# Substitutions in a nanobody against a polyketide cyclase

The target was a polyketide cyclase from Pseudomonadota.

Target sequence: MLPARTFSITIARDWRALYEAIWQPEFFPRWASGLAESDLRREGEYWLADGPEGPIRIRFTPHNDYGVMDHHVDLGEGADVHVPLRIVENGAGAEVMLTMFRQPGMDDERFAADIRWINRDLKALKNLIERGGGLDIGA

Starting nanobody, numbered sequentially: EVQLVESGGGQVETGGSLRLSCQASGSDISYYDMAWFRQRPGKEREFVATIESIGGSTTYGSSVKGRFTISRDNAKSTVYLQMNSLKPEDTAVYYCYADMRFFDSWGQGTQVTVSS

Predicted structure:
């Protein structure tokens, strides 16, 4: 078992509308800094992103009715990182929850850095959805 | 992999100025938080300054605030540290550092020596 931390943010958008707006793999690079360097390319069951040390393989969760957006990031050398990501109802809005598992050999500085990136990403998602206005609003 | 090479170190008198450069290659540094760290003789590596990838927000260690300025030029893949009002206590090896989620990279360091 690995140490775990769960981070969350409240977004002022109906949770089902939010899920339908952001569940697709192609949307992740718009807010998730770990995917920011390249366009995602589909390869069978996996998606490829360009990483600093070569291609990164990612498995995303298929469309579902439960707000589940978990993904698995293959960093190479046996480092397959599960990133639980869930959207749940919070009244008229949504709560977005991300769990980080502290990987073996991760020192305190890497752990603190990943926490900063996660919180920045969640805030970027909130701003993108709440300030974007027409991102997924039909004309 | 992002690779970082520092330059601009050298010897300078107390009260003088130096500008360090960090040349990056192998990746687009616009996606990275960039930082400078230093290691003074007999001490552990310590934080000097950071500049965020988004918004360009900067943060400084208390011993250098007001004297040092970090900046970045993403088009040239370069990060700078302008060091003013240098003191003998600033003598150290200075390291460039790049960080994003999952990945980080260190430069090899450049020596700064501040003489009395």
């Amino acid at each position: 078992m690995l140490p775990a931390r769960t981070f969350s943010i409240t977004i002022a958008r109906d949770w089902r509308a939010l899920y339908e707006a952001i569940w697709q793999p192609e949307f992740f690079p718009r807010w998730a800094s770990g995917l920011a360097e390249s366009d995602l390319r589909r390869e069978g069951e996996y998606w490829l992103a360009d990483g600093p040390e070569g291609p990164i393989r990612i498995r995303f969760t298929p469309h579902n009715d439960y707000g589940v957006m978990d993904h698995h990031v293959d960093l190479g050398e046996g480092a397959d990182v599960h990133v639980p990501l869930r959207i749940v109802e919070n009244g008229a809005g949504a709560e977005v929850m991300l769990t980080m598992f502290r990987q073996p050999g991760m020192d305190d500085e890497r752990f603190a850095a990943d926490i900063r990136w996660i919180n920045r990403d969640l805030k970027a998602l909130k701003n993108l959805i709440e300030r974007g206005g027409g991102l997924d609003i039909g004309a | 992999e992002v690779q970082l090479v520092e330059s601009g170190g050298g010897q300078v008198e107390t009260g003088g100025s130096l500008r360090l450069s960090c040349q990056a290659s192998g990746s687009d540094i616009s996606y990275y938080d960039m930082a400078w760290f230093r290691q003074r003789p007999g001490k552990e590596r310590e934080f000097v300054a950071t500049i965020e990838s988004i918004g360009g927000s900067t943060t400084y260690g208390s011993s250098v605030k007001g004297r040092f300025t970090i900046s970045r030029d993403n088009a040239k893949s370069t990060v700078y540290l302008q060091m003013n009002s240098l003191k003998p206590e600033d003598t150290a090896v200075y390291y460039c550092y790049a960080d994003m989620r999952f990945f980080d990279s260190w430069g090899q360091g450049t020596q700064v020596t501040v003489s009395s």

Every structure and binding outcome here was computed, not measured.

## F to H at position 103

This mutant was predicted to bind far worse. In CDR3, F103 had packed against the target's P52 and I56, while the histidine mutant had no reliable pose. The smaller, more polar ring may have suited that hydrophobic patch poorly.

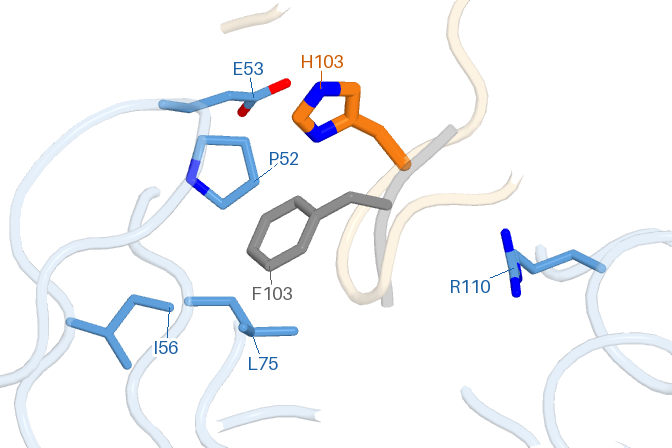
F to H at position 103, overlaid on the earlier pose near target P52, I56 and L75, with the old side chain gray, the new orange and target residues blue. Only one of the repeated predictions is pictured each time, with dashes for its possible hydrogen bonds; only those that persist from model to model count as bonds in the text.

## S to R at position 27

Predicted binding was essentially unchanged. In CDR1, S27 had hydrogen-bonded to target E37, and arginine lay against that residue and bonded to its backbone. The pose shifted, and the binder's D33 lost its salt bridge to target R120, so gains and losses may have cancelled. The template kept serine.

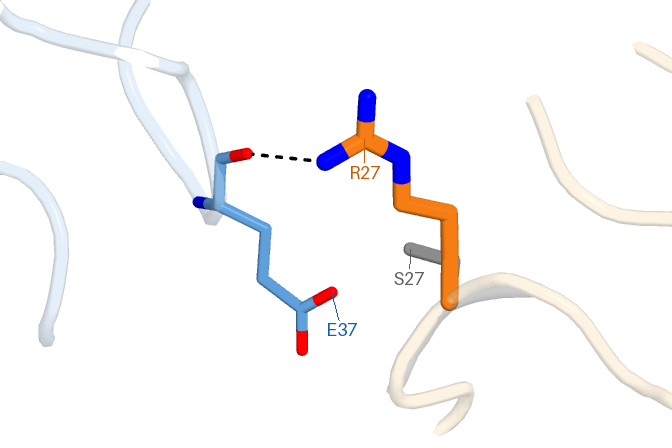
S to R at position 27 beside target E37, with the old binder overlaid on the new pose.

## M to R at position 100

The modelled association improved. Like methionine, arginine packed on target W117, but its charged tip also formed a salt bridge with E37 and hydrogen bonds to the backbone of S33 and G34. That polar loop plausibly favored a long hydrogen-bond donor. This CDR3 mutant became the template.

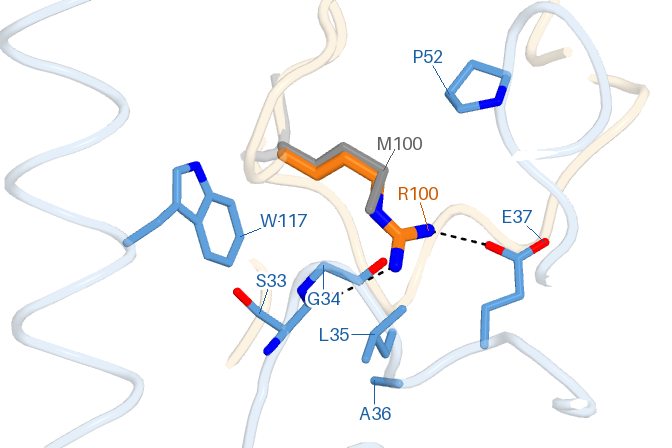
M to R at position 100, with target S33, G34, E37 and W117.

## Y to W at position 31

The mutant was computed to bind more weakly than the template. Tryptophan kept this CDR1 position's packing on target A36 and E37 and added the target's own W31 and S33. However, the binder's R100 lost its salt bridge and F103 left target I56, perhaps the price of a larger ring. Tyrosine stayed.

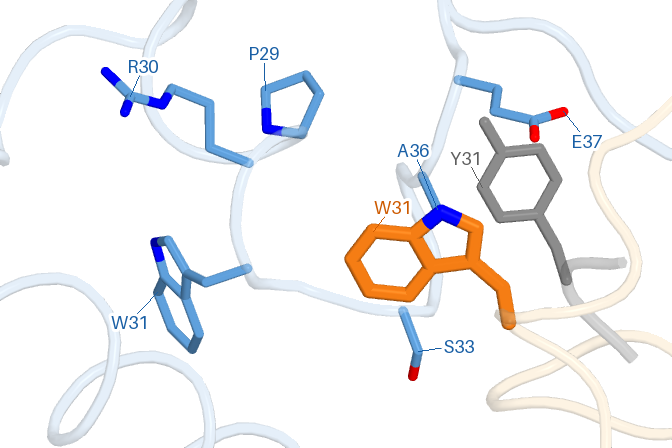
Y to W at position 31, with target W31, S33, A36 and E37.

## R to I at position 100

Predicted binding improved, and this mutant became the template. Isoleucine gave up arginine's polar bonds and simply rested on target G34. Meanwhile the binder's Y31 and Y32 gained hydrogen bonds to target E37, and framework F37 met target E109. The benefit may have come from this rearrangement.

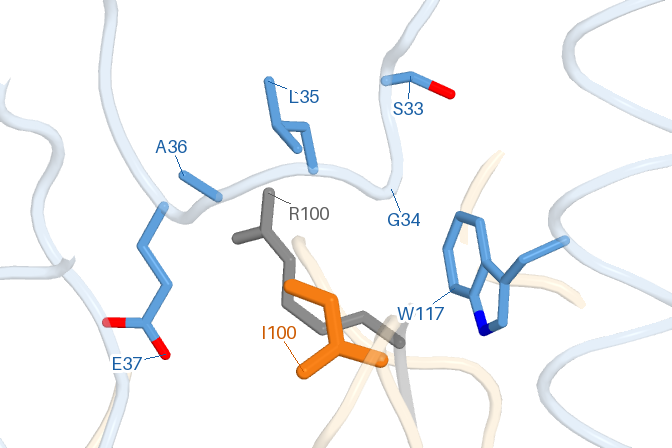
R to I at position 100, with target G34, E37 and W117.

## S to Q at position 53

The predicted grip loosened, so serine stayed. In CDR2, S53 had only grazed target W117 and R120. Glutamine packed on W117 and hydrogen-bonded to target S33, and these added contacts did not explain the decline.

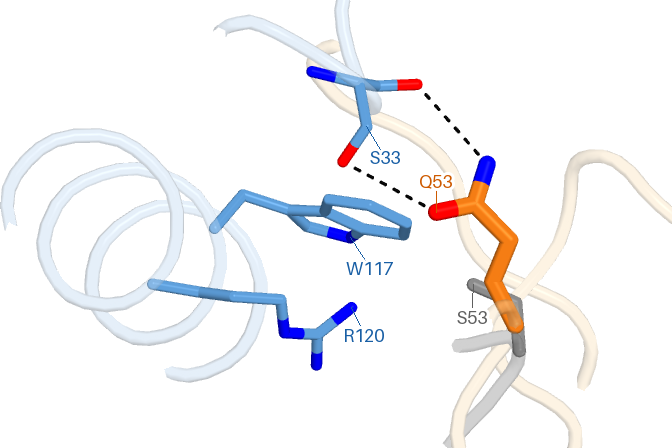
S to Q at position 53, with target S33, W117 and R120.

## Y to F at position 31 and F to D at position 103

This double mutant was predicted to bind far worse and was dropped. No dependable pose emerged. Y31 had hydrogen-bonded to the backbone of target E37, and F103 had covered P52, E53, I56 and L75. One substitution removed a hydroxyl and the other put charge on a largely hydrophobic patch, but their effects could not be separated.

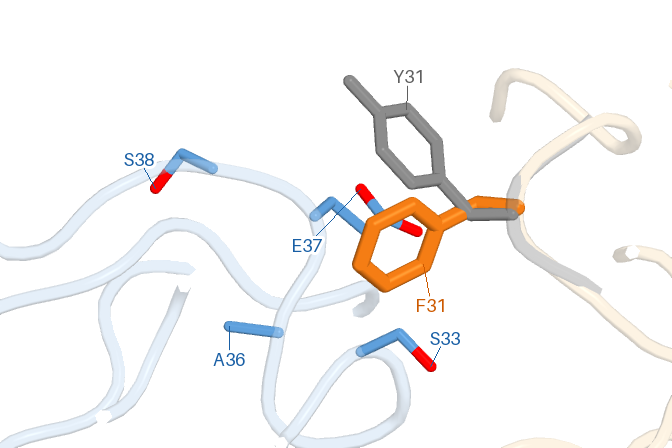
Y to F at position 31, overlaid on the earlier pose near target A36 and E37.

## S to E at position 53

Predicted binding was impaired, and serine again stayed. Glutamate went beyond serine's slight touch, packing on target W117 and pairing with R120, but the framework's F37 and R45 lost contacts with target E109. Both longer side chains had now fared worse, suggesting a preference for something small.

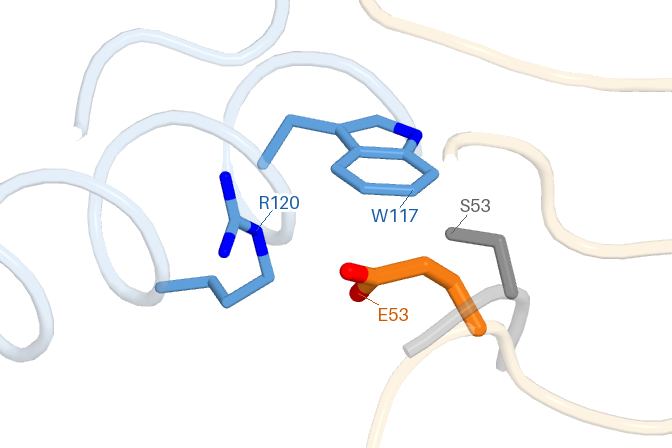
S to E at position 53, with target W117 and R120.

## Y to W at position 31 and D to H at position 99

The modelled association improved, and both substitutions entered the template. Tryptophan lacked tyrosine's hydrogen bond to target E37 but spread across E37, D50, G51 and P52. In CDR3, histidine traded aspartate's bonds to target R116 and W117 for a hydrogen bond to D114, packing along A113, D114 and W117. Tryptophan alone had hurt an earlier template, but neither substitution could be credited separately here.

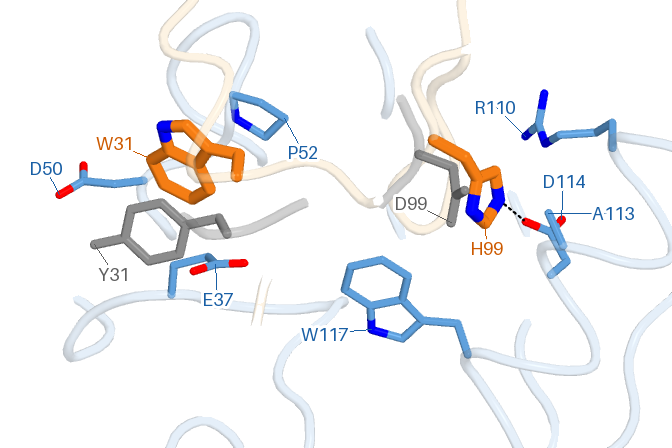
Y to W at position 31 and D to H at position 99, with target E37, D50, P52, D114 and W117.

## H to E at position 99

This mutant was computed to bind far more weakly than the template, which kept histidine. Glutamate bonded to target R116 and W117, much as aspartate had, but lost the hydrogen bond to D114 and the packing on W117. A ring able to donate a hydrogen bond probably suited acidic D114 better than another acid did.

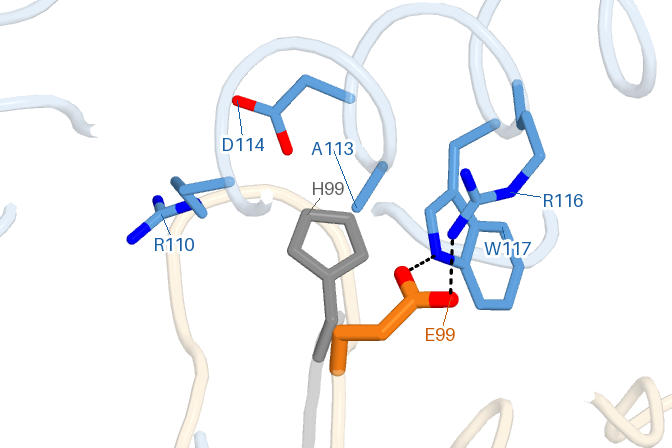
H to E at position 99, with target D114, R116 and W117.

## I to R at position 100

Predicted binding improved, making this the template. Isoleucine had packed on target G34, P52 and W117. Arginine kept the latter two and restored its bonds to E37 and the S33 and G34 backbone. The earlier preference had reversed, so the best choice here apparently depended on the newly changed positions 31 and 99.

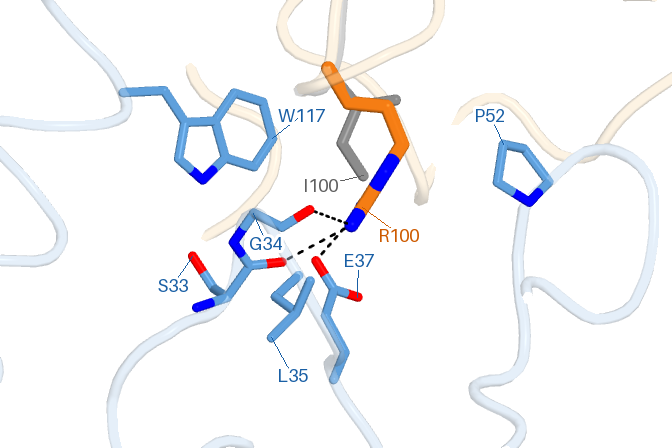
I to R at position 100, with target S33, G34, E37, P52 and W117.

## D to S at position 33

The predicted grip loosened sharply, and aspartate stayed. In CDR1, serine still touched target W117 but could not replace the salt bridge to R120. The binder's W31 also lost target D50 and G51, suggesting that the charge pair helped seat the loop in this template.

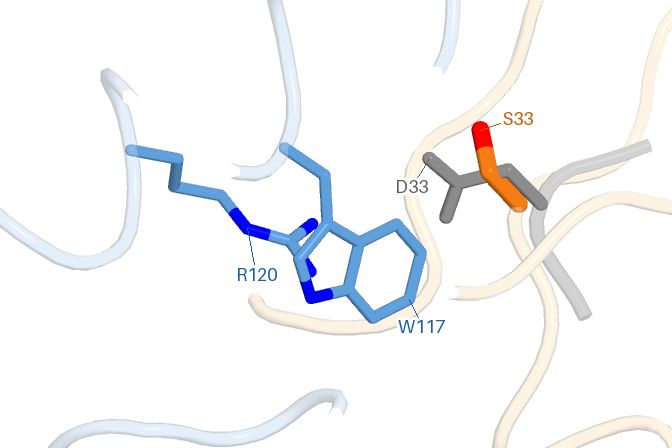
D to S at position 33, with target W117 and R120.

## Y to F at position 32

This mutant was predicted to bind about equally well. Both rings packed on target P52, so the hydroxyl seemed dispensable at this CDR1 position. The template kept tyrosine.

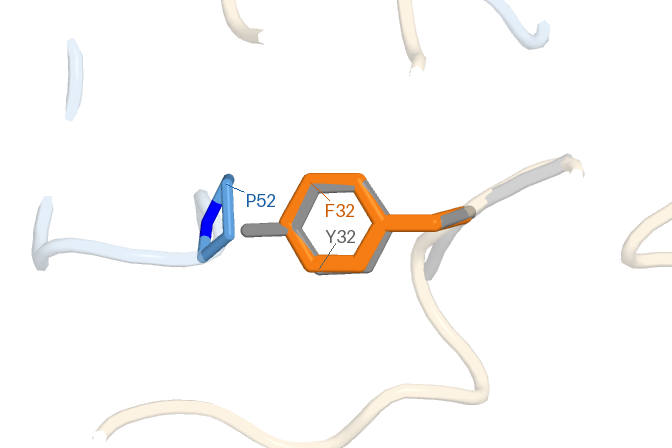
Y to F at position 32, with target P52.

## F to D at position 103

Predicted binding was impaired, so phenylalanine stayed. Aspartate lost the packing on target P52, E53 and I56 and brought a negative charge near E53. As with histidine, a polar residue seemed a poor replacement for the hydrophobic ring.

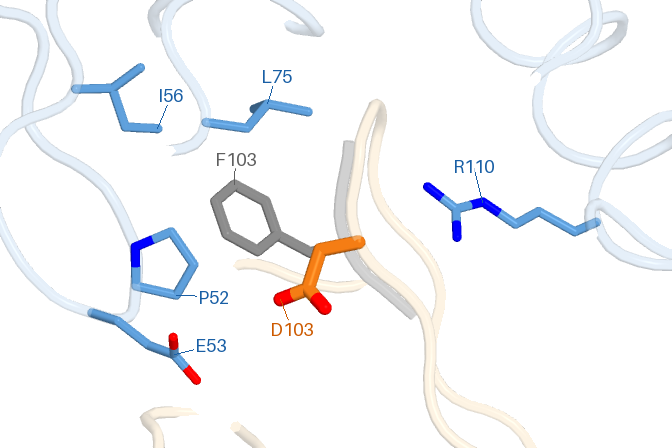
F to D at position 103, with target P52, E53 and I56.

## H to E at position 99, with arginine at 100

The modelled association deteriorated greatly, and histidine stayed. The pose shifted, and glutamate only brushed target W117, losing histidine's contacts with A113 and D114. Repulsion from D114 was again a plausible cause.

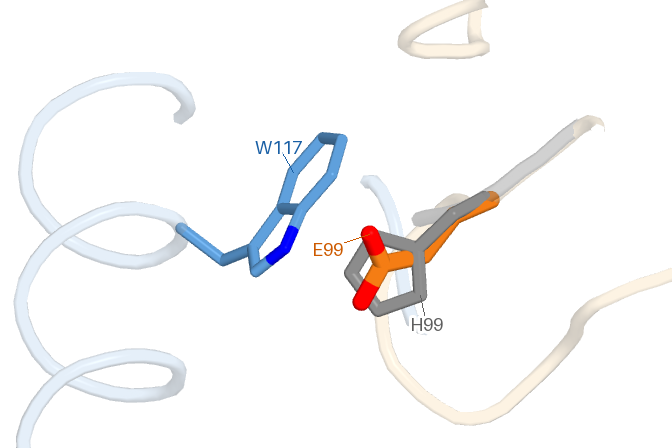
H to E at position 99 beside target W117, with the old binder overlaid on the new pose.

## The final design

The best design carried Y to W at position 31, D to H at position 99 and M to R at position 100. It had a confidently modelled interface and was predicted to bind far better than the start.

Final sequence: EVQLVESGGGQVETGGSLRLSCQASGSDISWYDMAWFRQRPGKEREFVATIESIGGSTTYGSSVKGRFTISRDNAKSTVYLQMNSLKPEDTAVYYCYAHRRFFDSWGQGTQVTVSS

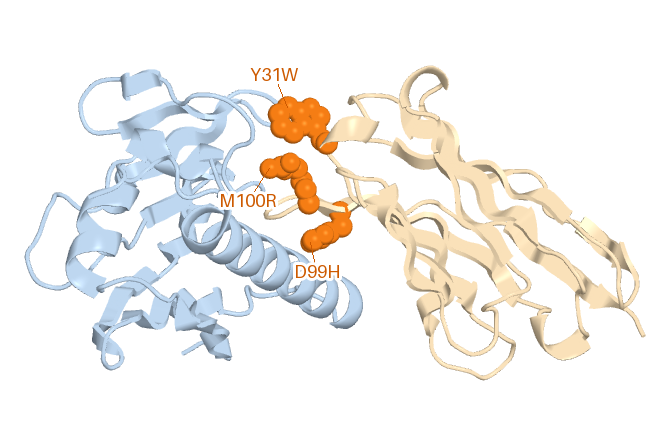
The final complex, with the target pale blue, the binder pale orange and side chains that differ from the start as orange spheres.

## What this target wants

The predictions favored a binder led by CDR3: histidine at 99 against target D114 and W117, arginine at 100 reaching E37 and the nearby backbone, and phenylalanine at 103 over P52 and I56. The binder's R101, F102 and D104 added contacts but were never varied.

In CDR1, they favored aspartate at 33 opposite target R120 and accepted either tyrosine or phenylalanine at 32. Tryptophan at 31 was favored only when introduced with histidine at 99, and the preference at 100 also depended on context.

They disfavored polar residues at 103, glutamate at 99, serine at 33 and longer side chains at 53, even ones that made new bonds.